The starting design is a 64-residue minibinder whose two helices lie against ribosome maturation factor RimM from Eubacteriales.

Target: MKQPYLECGKIINLHGFRGAVKMESYCDSPSVLAHLGTLWLREKESYRPVKVRHASVFRQFVIAELEGVESEDAANRLRGVTVYAAREDLPLKEGAFFIADLIGTPVRHADTGEAIGTLTDVTTGATADLYTVTLAGGGQALIPAVPAFVVRTDPDDAIYIRPIPGLLGEEAEK

Starting design: MEKLERREKVLEEHYEILSERYEELKEAGAEREARKVARKLRIISKMLKKVRKLKRDAEAAMAR

This is the structural model for those sequences.
Amino acid sequence: MKQPYLECGKIINLHGFRGAVKMESYCDSPSVLAHLGTLWLREKESYRPVKVRHASVFRQFVIAELEGVESEDAANRLRGVTVYAAREDLPLKEGAFFIADLIGTPVRHADTGEAIGTLTDVTTGATADLYTVTLAGGGQALIPAVPAFVVRTDPDDAIYIRPIPGLLGEEAEK
Amino acid sequence: MEKLERREKVLEEHYEILSERYEELKEAGAEREARKVARKLRIISKMLKKVRKLKRDAEAAMAR
């Protein structure tokens, strides 16, 4: 079952003295996060809505004024908290996939079919995303999510990559 | 060579973004999150060294 709420950002700091927060975006761009009218906070197994009164983009961050978060103390309690968006509120291009739907997909070599590992994380970048692949033999590989390296993506089968020979990954740290 | 340069550029970009995030997390006192970012930065740094070494080796081989 696909998750109805997807991680779209994280509150990393306060902004100002009236409860505004600075958020890191997990969306395709900070503009996507800034234009969401409602964000969701996870409380155990449920999600509660929080209306966004105002938001603006600052470099790679979003500065947001959240309804009900109107003091430094209130904003401070939200540091480190992940914010979610309803799946239907997020744009998705034809043929694209949400990152949450790709996590856990097997990764294989495009030419040989050899199992390489599993996609365990995606980091968003300005020019390209970076796939973190946990290798079958241990360790991790950081693969740019561009056609030069990612040949085909099929979450029902595998992500097929063509790595640079001899340059797959680094040993994982603890 | 072109794939190595592409990978280098993407890794450098991510390093810059994560470095800024690391500093913001340190200022906020979010040690656990800062350590996660620091680990990623270390992995990127190791990969960048490897990519750059391969570029130098390829250049040296072509010069022969």

The first helix runs from RimM's Phe149 and Ile164, past its Thr123–Leu130 stretch, to its Glu24 and Phe61. The second covers RimM's Leu142 and Leu167. All structures here are computed, and every binding verdict comes from scoring those predicted interfaces, with nothing measured. Each variant mutates the baseline, the best binder so far.

## Variant 1: Ile43Leu

Ile43, on the second helix, packs against RimM's Leu142. The Ile43Leu variant is a keeper, predicted to bind better. Leucine holds that contact and adds RimM's Gln140 and Glu170, probably because branching farther from the backbone extends its reach. It joins the baseline.

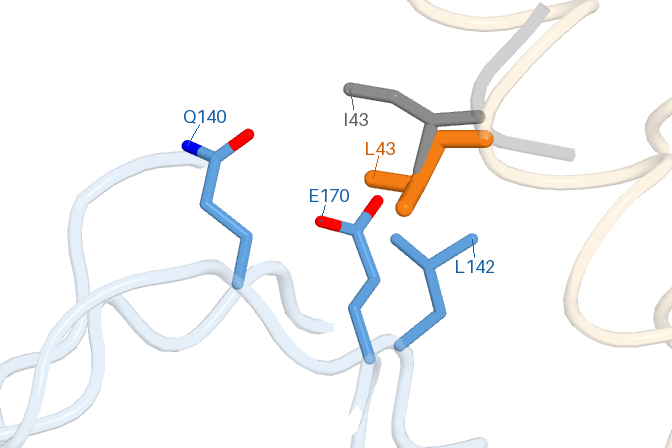
Ile43Leu beside RimM's Gln140, Leu142 and Glu170, with the old side chain gray, the new one orange and target residues blue. In every panel, a dashed line is a polar contact in that particular model; a bond that most other predictions lack is treated as absent in the text.

## Variant 2: Arg6Lys

Arg6, early in the first helix, rests on RimM's Ala148. In predicted binding, Arg6Lys is neither a gain nor a loss. Lysine also reaches RimM's Phe149, but one long, positive side chain seems as good as another. Arg6 stays.

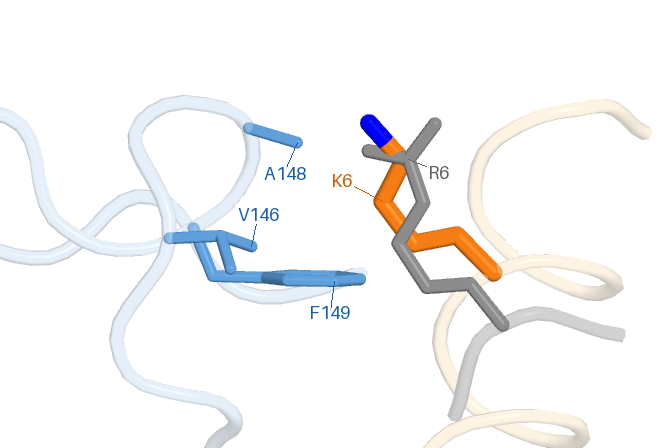
Arg6Lys near RimM's Val146, Ala148 and Phe149.

## Variant 3: Arg6Gln, Glu13Leu, Glu20Thr

Arg6 touches RimM's Ala148, Glu13 hydrogen-bonds to its Thr127, and Glu20 grazes its Arg59 and Gln60. The predicted outcome is a large loss of affinity. No reliable pose emerges. Leucine cannot make Glu13's hydrogen bonds, a plausible but unisolated cause.

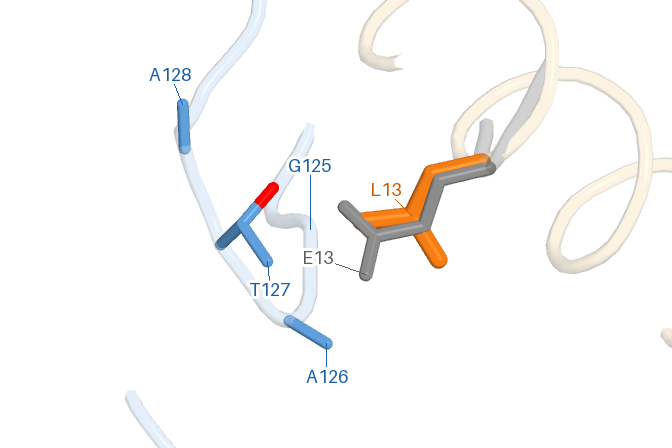
Glu13Leu overlaid on the earlier pose, beside RimM's Gly125–Ala128.

## Variant 4: Arg6His, Glu20Arg, Glu33Asn

Arg6 and Glu20 sit as before, while Glu33, on the second helix, forms a salt bridge with RimM's Lys10. Predicted recognition is poorer. His6 moves to RimM's Val146, and Arg20 and Asn33 find no stable partner. Losing the charge pair may contribute.

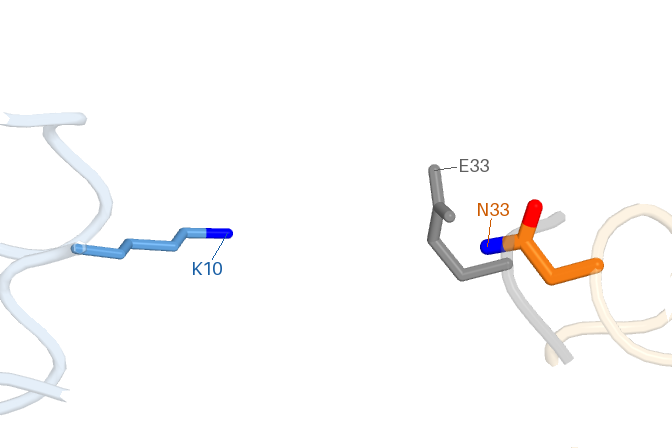
Glu33Asn near RimM's Lys10.

## Variant 5: Leu11Phe, Glu20Asp

Leu11 nestles against RimM's Leu130 and Leu142, while Glu20 is peripheral. This variant brings no predicted gain or loss. Phe11 adds RimM's Pro144 and Asp20 brushes its Arg59, but contacts with its Ile164, Leu167 and Gly169 slip elsewhere, perhaps cancelling any benefit. Neither mutation is kept.

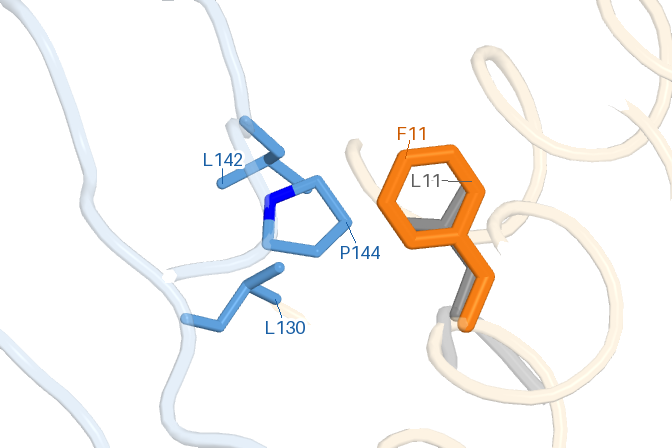
Leu11Phe among RimM's Leu130, Leu142 and Pro144.

## Variant 6: Leu11Val, Leu43Tyr, Met47Leu

Leu11 and Leu43 share RimM's Leu142, and Met47 lies on its Leu167 and Gly169. For predicted binding, this is a step backward. The binder's placement becomes uncertain, so contacts cannot explain it, though reshaping so much hydrophobic surface may spoil the fit.

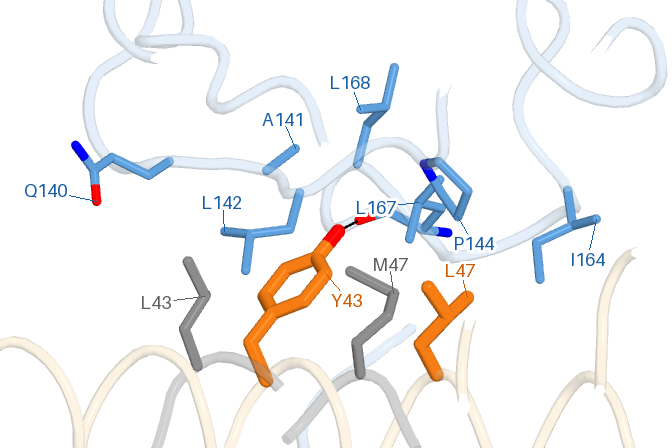
Leu43Tyr and Met47Leu near RimM's Gln140, Leu142, Leu167 and Leu168.

## Variant 7: Lys3Arg, Arg6Leu, Lys50Arg

Lys3 lies across RimM's Phe149 and Ile164, and Arg6 on its Ala148. Lys50 contacts its Leu167, Gly169 and Glu171. The prediction is a gain of affinity.

Arg3 keeps the packing and hydrogen-bonds to the backbone of RimM's Ala148 and Arg162. Leu6 meets its Phe149, while Arg50 retains only its Leu167. Arginine's many hydrogen-bond donors suit exposed carbonyls, but the credit cannot be divided. All three carry forward.

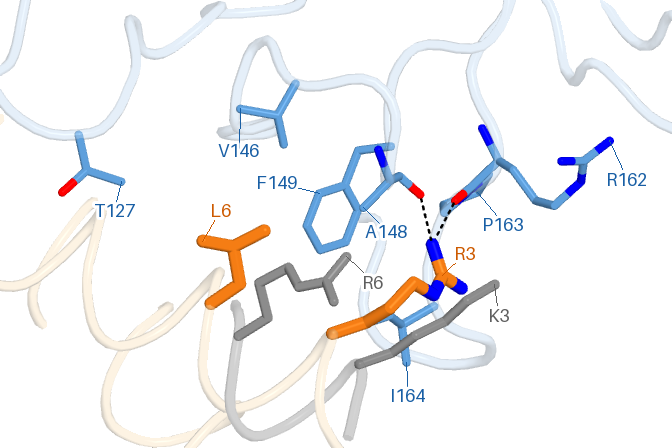
Lys3Arg and Arg6Leu near RimM's Ala148, Phe149, Arg162 and Ile164.

## Variant 8: Glu20Trp, Glu33Arg, Arg50Tyr

Glu20 and Glu33 just brush RimM's Gln60 and Lys10, respectively, and Arg50 leans on its Leu167. Modelled recognition is poorer. Tyr50 gains contacts, including a hydrogen bond to RimM's Gly166 backbone, but Trp20 finds no lasting partner. Arg33 pairs with RimM's Glu24 yet sits near its Lys10, where repulsion may hurt.

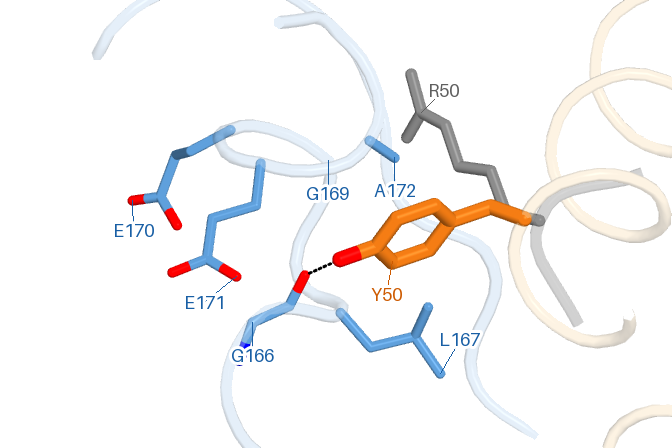
Arg50Tyr beside RimM's Gly166, Leu167, Glu171 and Ala172.

## Variant 9: Glu13Leu, Arg21Gln, Lys40Arg

Glu13 bonds to RimM's Thr127, Arg21 pairs with its Glu24, and Lys40 engages its Asp121 and Thr132. This variant is one to drop, predicted to bind far worse. No dependable pose remains. Several polar anchors change together, so the blame is unresolved.

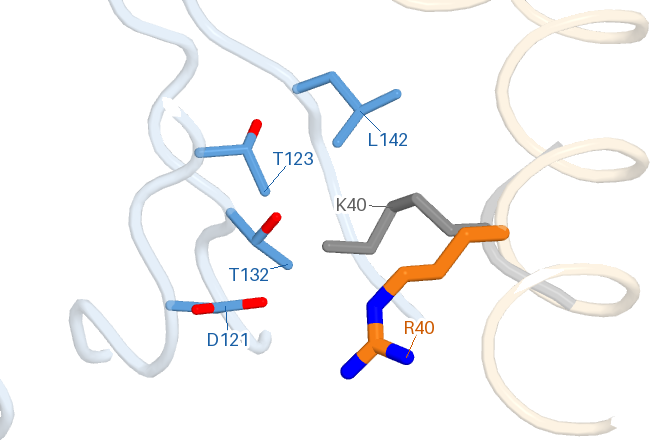
Lys40Arg overlaid on the earlier pose, near RimM's Asp121, Thr123 and Thr132.

## Variant 10: Arg21Gln

Here only Arg21, the first helix's partner for RimM's Glu24, changes. In predicted binding, Arg21Gln falls behind the baseline. Neutral glutamine settles against RimM's Phe61, and the missing salt bridge is the likely cost. The milder loss suggests that variant 9's other mutations also did harm.

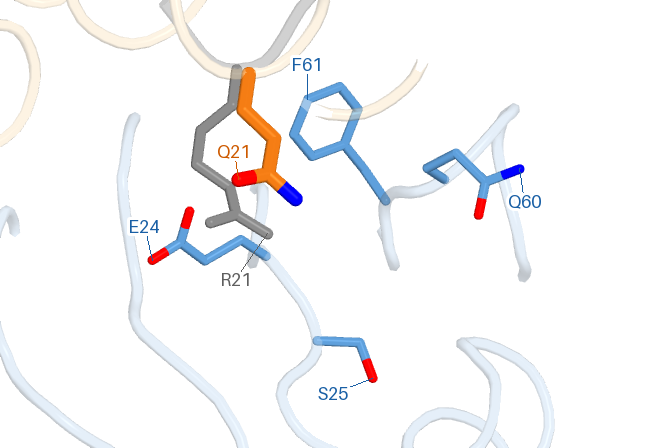
Arg21Gln near RimM's Glu24, Ser25, Gln60 and Phe61.

## Variant 11: Glu13Phe, Arg21Asn

These mutations replace the binder's links to RimM's Thr127 and Glu24. The predicted result is a large loss of affinity. Phe13 merely rests on Thr127, and Asn21 bonds to RimM's Gln60. The pose shifts, pulling Arg3 off RimM's Phe149 and Ile164, so the original polar links probably help position the whole helix.

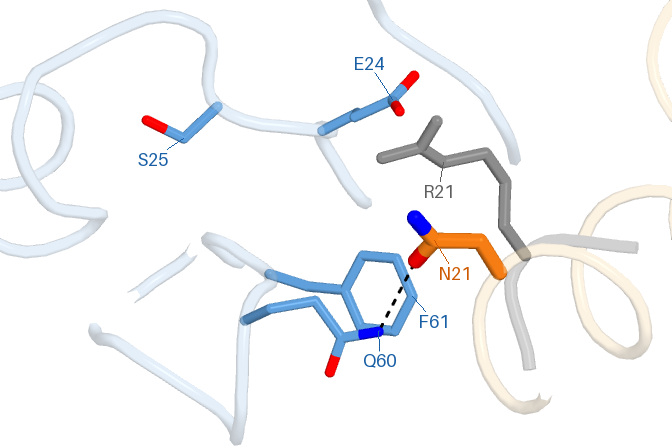
Arg21Asn near RimM's Glu24, Ser25, Gln60 and Phe61.

## Variant 12: Glu13Ser, Glu24Gln, Ala28Gln

Glu13 holds RimM's Thr127, the binder's Glu24 lies on RimM's Phe61, and Ala28's backbone bonds to RimM's Arg79. Predicted recognition is much poorer. Neither glutamine makes steady contact, and Ser13 only skims RimM's Ala126 and Thr127. Serine may be too short to maintain the hydrogen bonds.

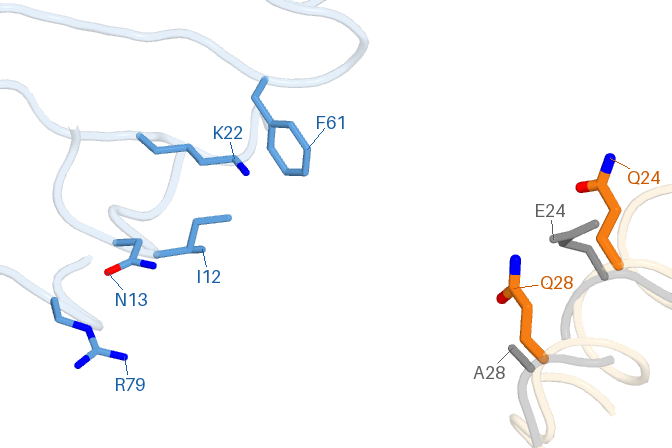
Glu24Gln and Ala28Gln near RimM's Ile12, Phe61 and Arg79.

## Variant 13: Arg3Met, His14Thr, Leu43Pro

Arg3 grips RimM's backbone, His14 packs and hydrogen-bonds within its Thr123–Leu130 stretch, and Leu43 covers its Gln140 and Leu142. This variant is dropped, with far worse predicted binding. Its pose is unresolved. Proline could disrupt the second helix, and both other mutations threaten hydrogen bonds.

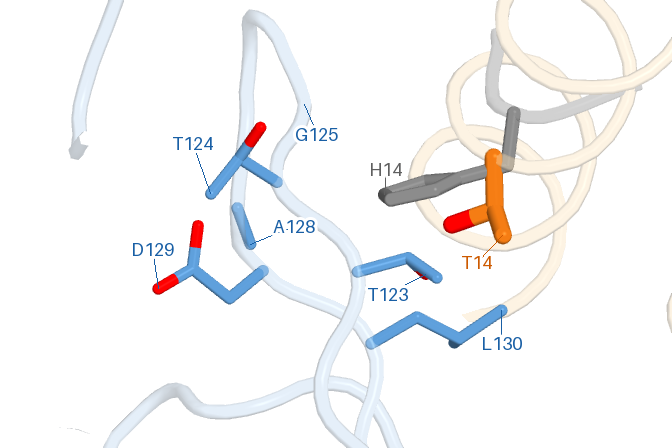
His14Thr overlaid on the earlier pose, beside RimM's Thr123, Ala128 and Leu130.

## Variant 14: Arg7Phe, Met47Trp

Arg7 bonds to the backbone of RimM's Leu142 and Leu167 and lies along its Pro144 and Phe149. Met47 now only grazes those leucines. In predicted binding, the pair improves on the baseline.

Phe7 packs against all four of these target residues. Trp47 spreads over RimM's Ala141, Leu142, Leu167, Leu168 and Glu171 and hydrogen-bonds to its Gln140 backbone. Large aromatic rings plausibly fill this greasy patch better than flexible chains. Both are kept.

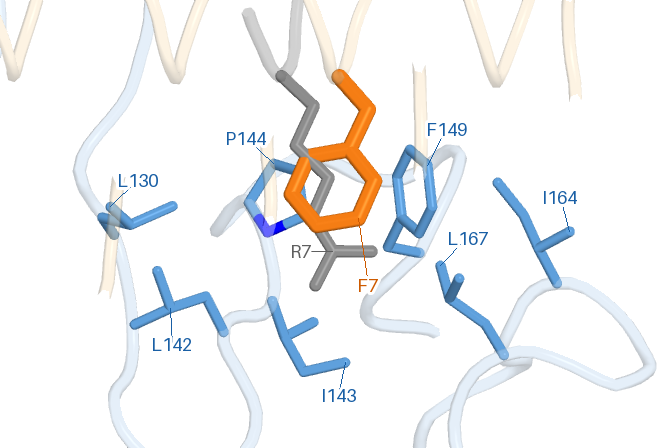
Arg7Phe among RimM's Leu142, Pro144, Phe149 and Leu167.

## Variant 15: Lys9His, Glu13Gln, Glu24Tyr

Lys9 brushes RimM's Thr127, Glu13 bonds to it, and the binder's Glu24 contacts RimM's Gln60 and Phe61. Predicted affinity is essentially unchanged. His9 stays marginal, Tyr24 rests on Phe61, and Gln13 preserves the hydrogen bonds. Position 13 apparently needs reach and polarity more than charge. The baseline stands.

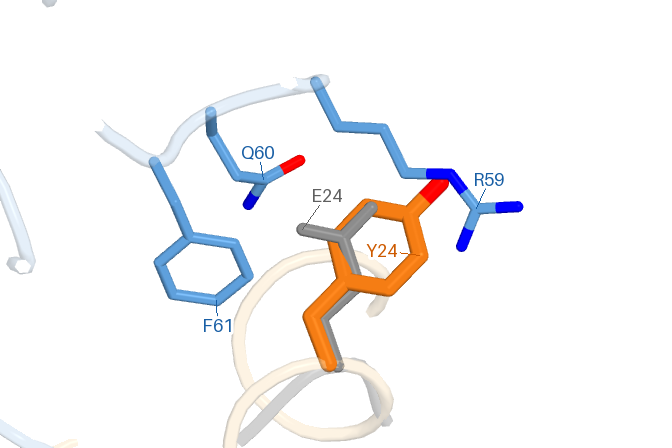
Glu24Tyr near RimM's Arg59, Gln60 and Phe61.

## Variant 16: Glu13Gln, Glu24Lys, Arg50Tyr

Glu13 and Glu24 start as before, and Arg50 now forms salt bridges with RimM's Glu170 and Glu171. Modelled recognition remains intact. Gln13 again holds RimM's Thr127, Lys24 touches its Gln60, and Tyr50 skims its Leu167. Arg50's bridges seem dispensable in this combination. Nothing carries forward.

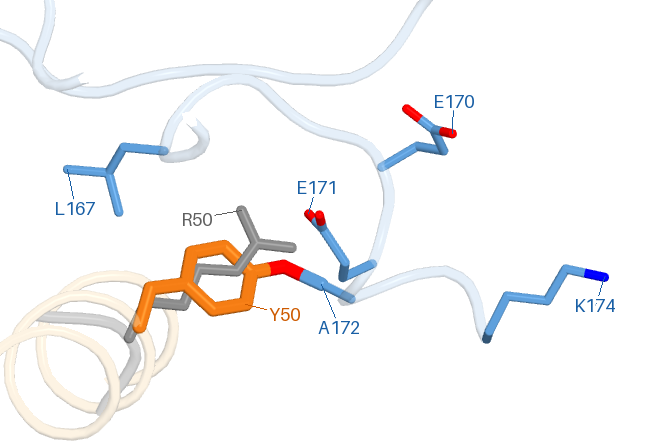
Arg50Tyr near RimM's Leu167, Glu170 and Glu171.

## Variant 17: Glu20Ala, Glu24Asp, Arg32Tyr

Glu20 and Arg32 have no steady partners, while the binder's Glu24 meets RimM's Gln60 and Phe61. This variant is a keeper, expected to bind better.

Asp24 packs along RimM's Arg59–Phe61 and pairs with Arg59, as does the binder's Glu27. Arg21 gains hydrogen bonds to RimM's Ser25 and Gln60. Ala20 and Tyr32 make only glancing contact. Shorter side chains may let this end sit closer, though no mutation is tested alone. All three enter the baseline.

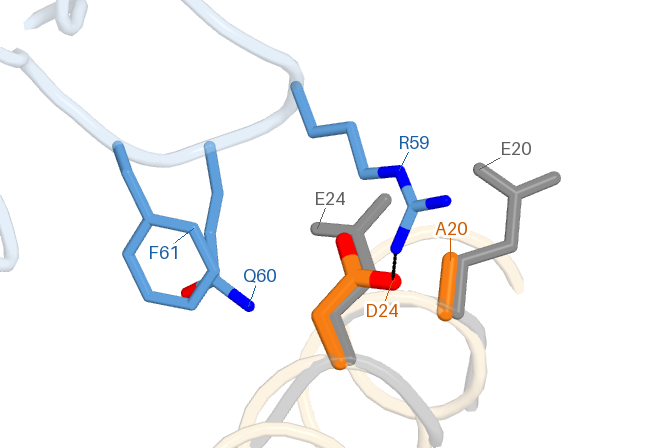
Glu24Asp and Glu20Ala beside RimM's Arg59, Gln60 and Phe61.

## Variant 18: Arg21Glu, Glu27Gly, Arg50Trp

Arg21 pairs with RimM's Glu24, Glu27 with its Arg59, and Arg50 with its Glu170 and Glu171. Predicted binding takes a step backward. Glu21 now faces a like charge, Gly27 loses contact, and Asp24 lets go of Arg59. Trp50 packs on RimM's Ile164 and Leu167, apparently without offsetting the broken charge network.

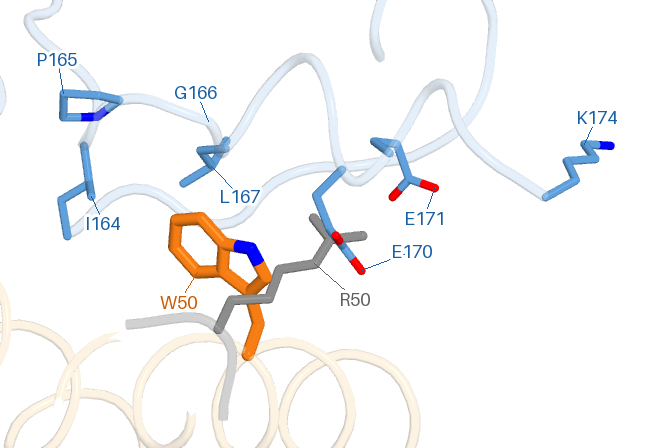
Arg50Trp near RimM's Ile164, Gly166, Leu167 and Glu170.

## Variant 19: Arg3Lys, Leu25Met, Ala28Pro

Arg3 bonds to the backbone of RimM's Ala148, Arg162 and Pro163. Leu25 packs on its Phe61, and Ala28 brushes that area. The predicted outcome is a loss of affinity. Lys3 loses only the Pro163 bond, but Met25 and Pro28 disengage and Arg21 sheds contacts. Proline may distort this end of the helix.

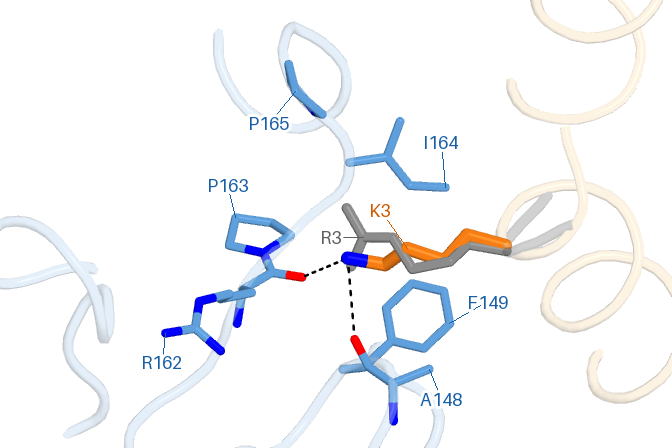
Arg3Lys near RimM's Ala148, Phe149, Arg162 and Pro163.

## What RimM asks of a binder

The best design is variant 17, with a confidently modelled interface and far better predicted binding than the start.

Final design: MERLELFEKVLEEHYEILSARYEDLKEAGAEYEARKVARKLRLISKWLKRVRKLKRDAEAAMAR

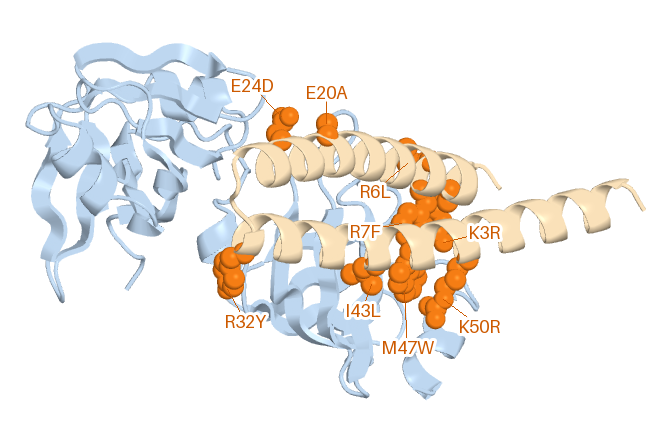
The final complex, with RimM pale blue, the binder pale orange and side chains changed from the start as orange spheres.

The predictions favor a hydrophobic center: aromatic Phe7 and Trp47, supported by Leu11, Leu43 and Ile44, covering RimM's Leu130, Leu142, Pro144, Phe149 and Leu167.

Around it, they favor precise polar partners. Arg3 bonds to RimM's backbone, glutamate or glutamine at 13 holds its Thr127, and His14 fits beside its Thr123. Positive residues at 21 and 40 meet RimM's Glu24 and Asp121, while acidic Asp24 and Glu27 meet its Arg59. Positions 6 and 50 look more forgiving.

The predictions argue against removing Arg21's charge, placing short or nonpolar residues at 13, facing like charges, and putting proline in the helices. Most of that evidence comes from combined mutations, so it is firmest for Arg21, which was also changed alone.